Client: The target is DOPA 4,5-dioxygenase from Pseudomonadota: MKLDPEAIGEFHAHVYYDEASRPRAAALREAIVGRFGEAVRMGRWRDQPVGPHPQAMYQVVFPAALFGEIVPWLMASRDGLDVLVHPSSGLSDLLDHSAGAIWLGRSLSLDLSAFKREAAAD

The starting design is a 75-residue minibinder: SEEERERRRYYYEVELIAQKLYIRYVIDDDLSVAEFRFAIGLIELLLKYAELSEEERATHENMKRQLEIGLKEAQ

Modelled complex:
Amino acid sequence: MKLDPEAIGEFHAHVYYDEASRPRAAALREAIVGRFGEAVRMGRWRDQPVGPHPQAMYQVVFPAALFGEIVPWLMASRDGLDVLVHPSSGLSDLLDHSAGAIWLGRSLSLDLSAFKREAAAD
Amino acid sequence: SEEERERRRYYYEVELIAQKLYIRYVIDDDLSVAEFRFAIGLIELLLKYAELSEEERATHENMKRQLEIGLKEAQ
């Protein structure tokens, strides 16, 4: 199964933090809201690891049309925080978080085990 | 045996439903309290009755722990 670049309508960014860096994550969150406003949708603070994510994060949902603006902005503005950017393809969560992933900063070890059942079903 | 294959198919289908609900929680963050309870119950059935490898068991235990956190936050 392959991602279709013309079918990807949305992307997610995940801003990772820990207890020490949470104030920087909060500043970045405010900056994202201030810069992009209603063009993005902010997820709640996930202070405990959830899903594939190995540490605390919050999610930013943005349309594909914004990709060329928000991603370079995040590269410049992330203030040392690690950021995962991936498509929301609707086809495969496994591919979205693996082959489709872009890392700003360190690439973290995602737990993809729950997504592998999707691939087997195909 | 034929009975064993039918049982595995049944629990595979249960697992697909539980996985879909888990993914909705993780990706979309959109489960109701009732849906949390249902997903947890399905995973409990898998842990008790399905033929799971050690790796598969660990995955389902982790999914259950995460859903339990989500349920508590939703209440």
């Amino acid at each position: 199964m392959k991602l279709d670049p013309e079918a990807i309508g949305e992307f997610h960014a995940h801003v990772y933090y820990d207890e020490a860096s949470r104030p920087r994550a909060a500043a970045l969150r405010e900056a994202i809201v201030g810069r992009f406003g209603e063009a993005v949708r902010m997820g709640r603070w996930r202070d405990q690891p959830v899903g594939p994510h190995p540490q605390a994060m919050y999610q930013v949902v943005f349309p594909a049309a914004l990709f060329g603006e928000i991603v370079p902005w995040l590269m410049a503005s992330r203030d040392g925080l690690d950021v995962l950017v991936h498509p929301s393809s609707g086809l495969s969560d496994l591919l979205d978080h693996s082959a489709g992933a872009i890392w700003l900063g360190r690439s973290l070890s995602l737990d993809l085990s729950a997504f592998k059942r999707e691939a087997a079903a195909d | 045996s034929e009975e064993e294959r039918e049982r595995r198919r049944y629990y595979y289908e249960v697992e697909l439903i539980a996985q879909k609900l888990y993914i909705r929680y993780v990706i979309d963050d959109d489960l109701s309290v009732a849906e949390f309870r249902f997903a947890i119950g399905l995973i409990e059935l898998l842990l008790k009755y399905a033929e799971l490898s050690e790796e598969e068991r660990a995955t389902h235990e982790n999914m259950k722990r995460q859903l339990e956190i989500g349920l508590k936050e939703a209440q």

How does it sit?

Consultant: Every structure and outcome here is predicted rather than measured. Binder helices 1 and 3 lie against the target's Val50–Gly51 loop and its helix around Ala114. Acidic binder residues pair with target Arg44 and Arg46 at one end and Arg117 at the other.

Client: Binder Tyr12, in helix 1, grazes target Ala120 and Ala121. What affinity change is expected for Y12R?

Consultant: A predicted increase, so it carries forward. The arginine only brushes target Ala121, and binder Glu56 now rests against target Arg117. These contacts don't clearly explain the gain.

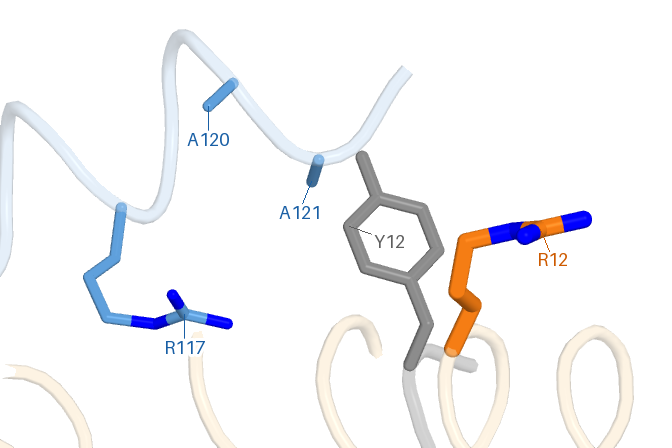
Y12R beside target Arg117, Ala120 and Ala121, with the old side chain gray, the new one orange and the target blue. Here and below, any dashes link polar atoms that lie close in one sampled model; the text goes by what most predictions agree on, which may be fewer bonds.

Client: Binder Thr59, in helix 3, touches target Ser113 and Arg117. Is binding preserved, improved or reduced with T59D?

Consultant: Preserved in the prediction, and threonine stays. The aspartate pairs with target Arg117 while binder Glu15 and Glu56 lose their salt bridges to it, probably an even trade.

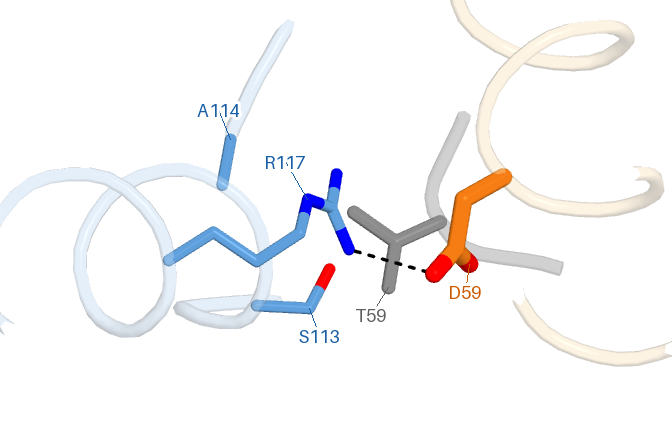
T59D near target Ser113, Ala114 and Arg117.

Client: Binder Gln66, in helix 3, meets target Val50 and hydrogen-bonds to the Gly51 backbone. Q66M?

Consultant: Decline, predicted to be steep, with no reliable pose. Methionine cannot donate that hydrogen bond, which may anchor the helix.

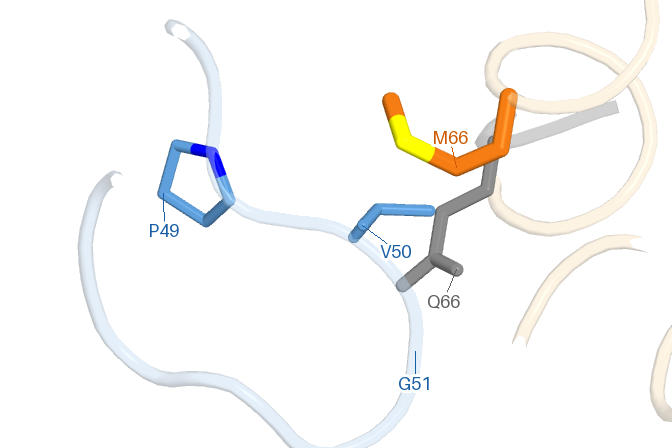
Q66M beside target Pro49, Val50 and Gly51.

Client: Binder Val26 lies against target Gly51, and binder Glu73 pairs with target Arg44. Does V26T/E73Q loosen the hold?

Consultant: Yes, the modelled hold weakens. Threonine touches target Val50 and Gly51, while glutamine finds no lasting contact. The lost salt bridge or the more polar threonine could be responsible.

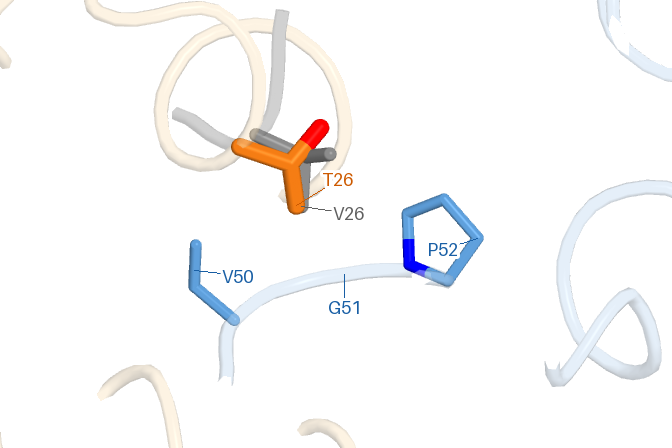
V26T beside target Val50, Gly51 and Pro52.

Client: Binder Glu15, in helix 1, pairs with target Arg117. Would skipping E15Y mean missing a better binder?

Consultant: No, predicted binding is about the same, so glutamate stays. Tyrosine hydrogen-bonds to the target's Ala114 backbone and touches Glu118, perhaps offsetting the lost salt bridges to Arg117.

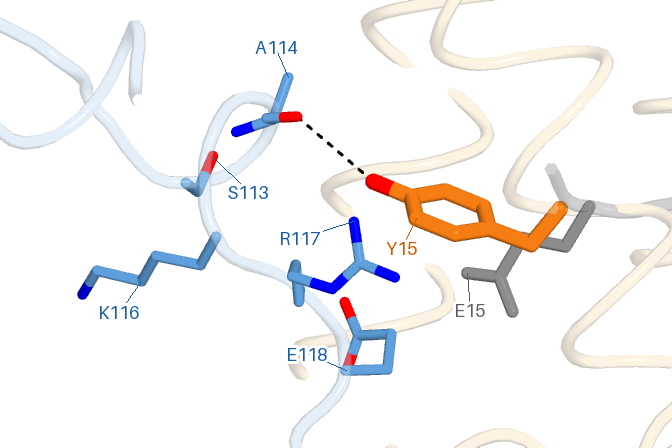
E15Y near target Ala114, Arg117 and Glu118.

Client: Binder Ile23, in helix 1, rests on target Phe115. What change is expected from I23T?

Consultant: None to speak of in predicted affinity, and isoleucine stays. Threonine only skims target Phe115, but binder Ile27 now reaches that ring, possibly compensating.

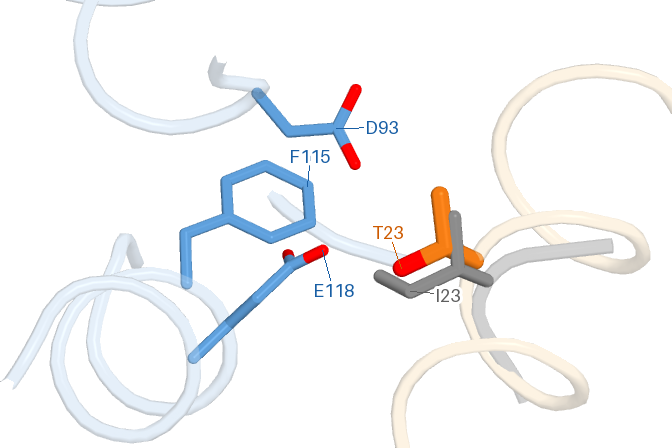
I23T near target Asp93, Phe115 and Glu118.

Client: Binder loop residue Asp29 pairs with target Arg44 and Arg46, and binder Thr59 touches target Ser113 and Arg117. Does D29N/T59I preserve, improve or reduce binding?

Consultant: It reduces predicted binding. Asparagine still contacts both target loop arginines but forms no salt bridges, and isoleucine keeps only target Ser113. Lost charge pairing is a plausible cause, though neither mutation is isolated.

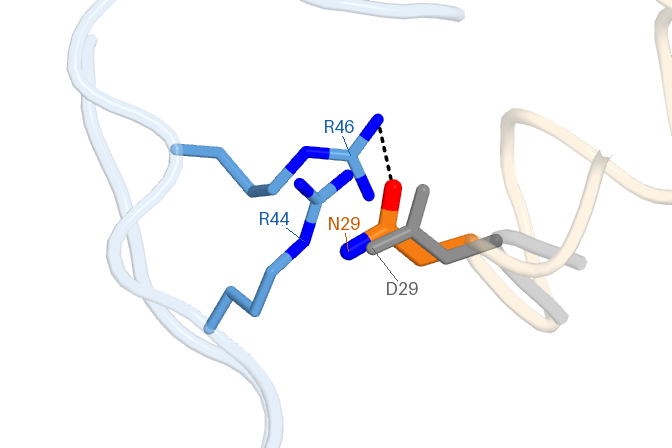
D29N beside target Arg44 and Arg46.

Client: Binder Phe36 and Ala39, in helix 2, make no lasting target contact. Your short verdict on F36K/A39L?

Consultant: A large predicted decline, without a dependable pose. The contacts don't explain it; the added charge or bulk might disturb the binder's own fold.

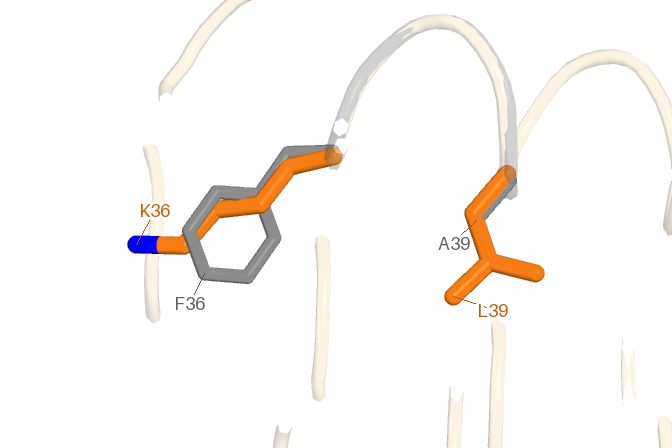
F36K/A39L laid onto the earlier design's pose, with no target residue close enough to draw.

Client: In helix 1, binder Leu16 grazes target Ala121, while binder Tyr25 hydrogen-bonds to target Arg46 and leans on it and Val50. Does L16V/Y25W weaken the hold?

Consultant: No, the computed hold is firmer, making this the best design so far. Valine still grazes target Ala121, tryptophan lies on target Val50, and binder Ile69 reaches target Gln48. The broader ring may suit this loop, but either mutation could contribute.

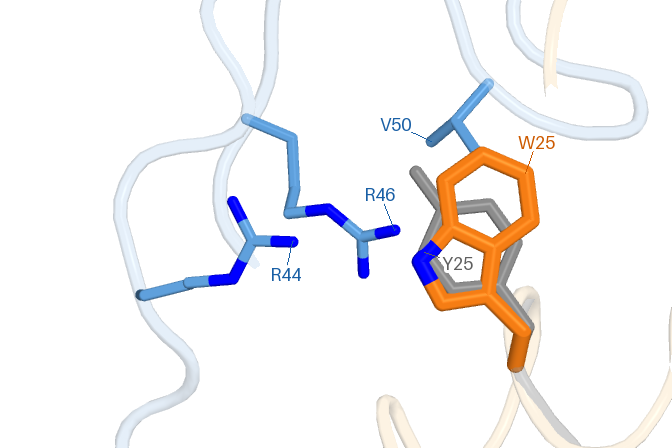
Y25W near target Arg44, Arg46 and Val50.

Client: Binder Tyr22 sits against target Ala114, and binder Ile69 against target Gln48. Would dropping Y22W/I69M cost me a better binder?

Consultant: No, drop it; predicted binding declines. Tryptophan touches target Gly51, Ala114 and Phe115, and methionine keeps target Gln48, but binder Ile27 leaves target Asp93. The bigger ring may shift helix 1, though methionine could share the blame.

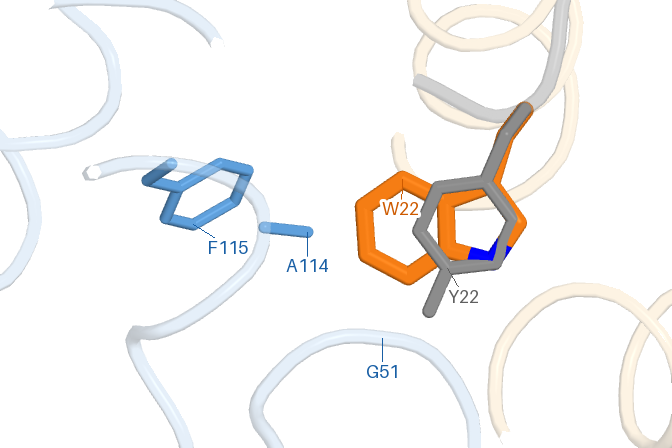
Y22W among target Gly51, Ala114 and Phe115.

Client: Binder Ile27, at the end of helix 1, touches target Asp93. What is expected of I27H?

Consultant: An increase in predicted affinity, and it is kept. Histidine hydrogen-bonds to target Asp93, likely suiting a carboxylate better than a hydrocarbon does. The binder's loop contacts also shift: Asp29 loses its salt bridges, while Asp28 engages target Gly43 and Arg44.

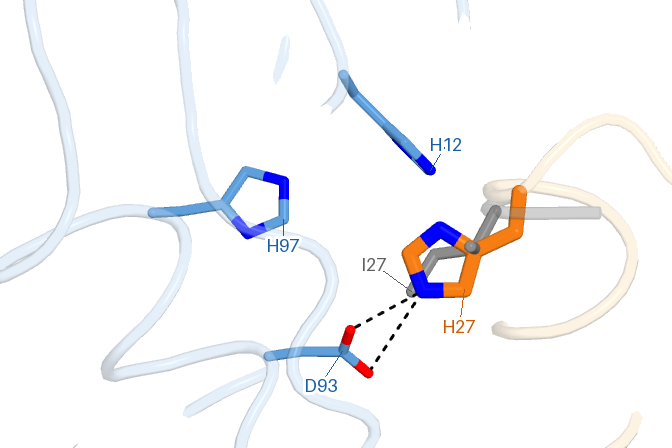
I27H near target His12, Asp93 and His97.

Client: Binder Glu15 pairs with target Arg117, and binder Val26 meets target Gly51. Is binding preserved, improved or reduced with E15W/V26K?

Consultant: Sharply reduced in the prediction, and the mutant cannot be placed with confidence. Since binder position 15 tolerates tyrosine, I suspect the long, charged lysine fits poorly against the target loop, though tryptophan isn't cleared.

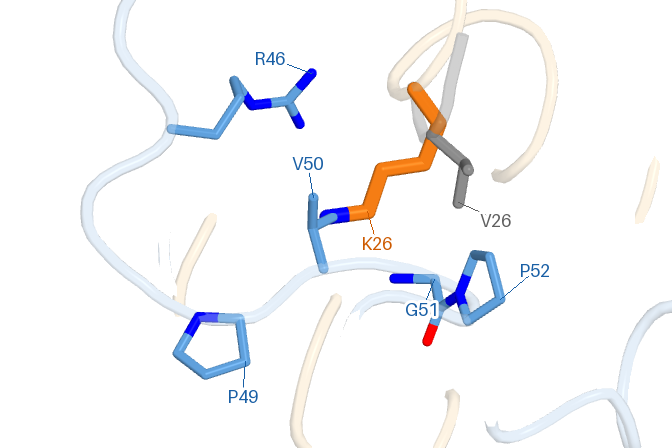
V26K laid onto the earlier design's pose, near target Arg46, Val50 and Gly51.

Client: Binder Ile23 contacts target Phe115 and Glu118, and binder loop residue Asp30 pairs with target Arg44. Sum up I23H/D30W.

Consultant: A large computed decline. Histidine hydrogen-bonds to target Asp93 instead, tryptophan lies against target Arg44 without charge pairing, and binder Tyr22 loses its hydrogen bond to the target's Gly51 backbone. Any of these changes could matter.

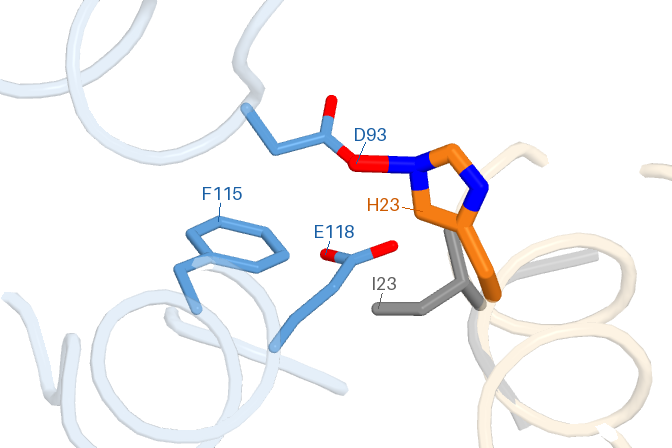
I23H near target Asp93, Phe115 and Glu118.

Client: Binder Gln19, in helix 1, touches target Arg117 and hydrogen-bonds to its backbone. Binder Asn62, in helix 3, hardly reaches target Asp111. Does Q19L/N62K loosen the hold?

Consultant: No, the predicted hold is far firmer, and both carry forward. Leucine rests along target Arg117, and lysine forms a salt bridge with target Asp111. The new charge pair and nonpolar contact with the arginine's stem may both help.

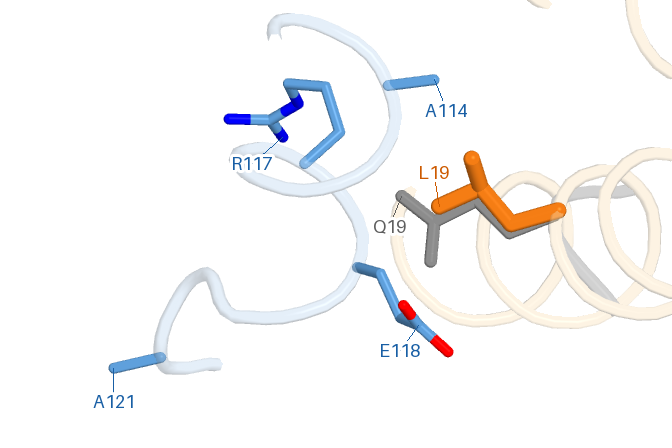
Q19L near target Ala114, Arg117 and Glu118.

Client: Binder Glu15 still touches and pairs with target Arg117. Would I miss a better binder by omitting E15K?

Consultant: No, expected binding falls. Lysine finds no stable partner, and binder Arg12 loses its hydrogen bonds to the target backbone. As neutral tyrosine is tolerated, repulsion from target Arg117 seems likelier than the missing salt bridge alone.

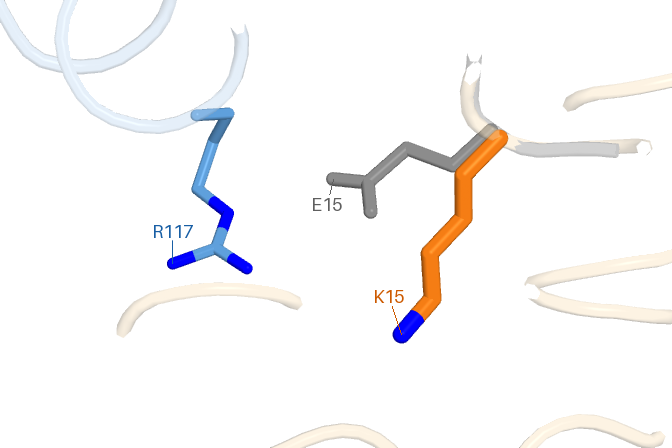
E15K beside target Arg117.

Client: Binder Tyr22, in helix 1, touches target Ala114 and hydrogen-bonds to the Gly51 backbone. What affinity change is expected for Y22N?

Consultant: A large predicted decrease, with no trustworthy pose. Asparagine is probably too short to span the target's helix and loop.

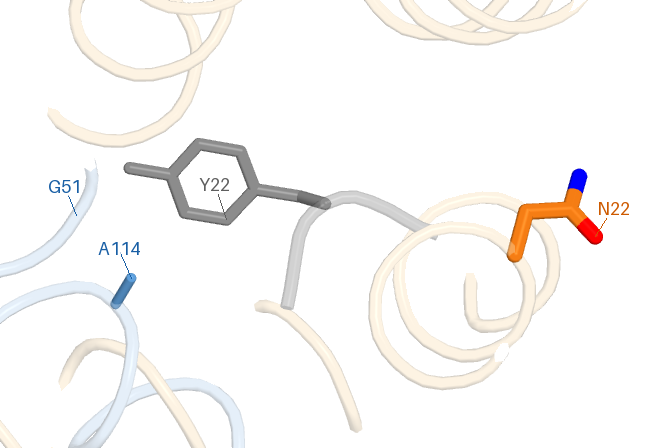
Y22N laid onto the earlier design's pose, near target Gly51 and Ala114.

Client: Which design is best overall?

Consultant: Y12R/L16V/Q19L/Y25W/I27H/N62K, predicted to bind far better than the start, with a confidently modelled interface: SEEERERRRYYREVEVIALKLYIRWVHDDDLSVAEFRFAIGLIELLLKYAELSEEERATHEKMKRQLEIGLKEAQ

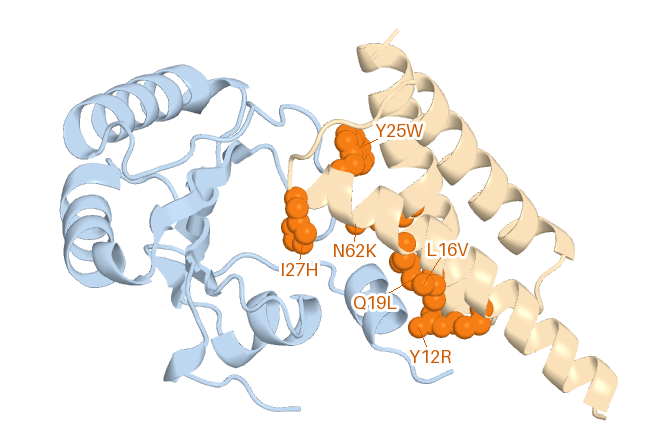
The final complex, with the target pale blue, the binder pale orange and side chains that differ from the start as orange spheres.

Client: What does this target want from a binder?

Consultant: At the center, the predictions favor binder Tyr22 and Gln66 hydrogen-bonding to the target's Gly51 backbone, with aromatic Trp25 and compact Val26 from the binder against the same loop. They favor a hydrogen-bonding histidine at binder position 27, facing target Asp93. Nonpolar binder Leu19 and Ile23 cover the target helix, although position 23 tolerates threonine.

Around the edges, they favor complementary charges: acidic binder Asp28 and Asp30 near target Arg44, binder Glu15 and Glu56 near target Arg117, and binder Lys62 near target Asp111, whose benefit appears only together with Q19L.

They argue against shortening binder Tyr22, removing the amide at 66 or putting lysine at 15. Paired mutations suggest, less certainly, avoiding lysine at binder position 26, the removal of acids facing target Arg44, and added charge or bulk at binder positions 36 and 39.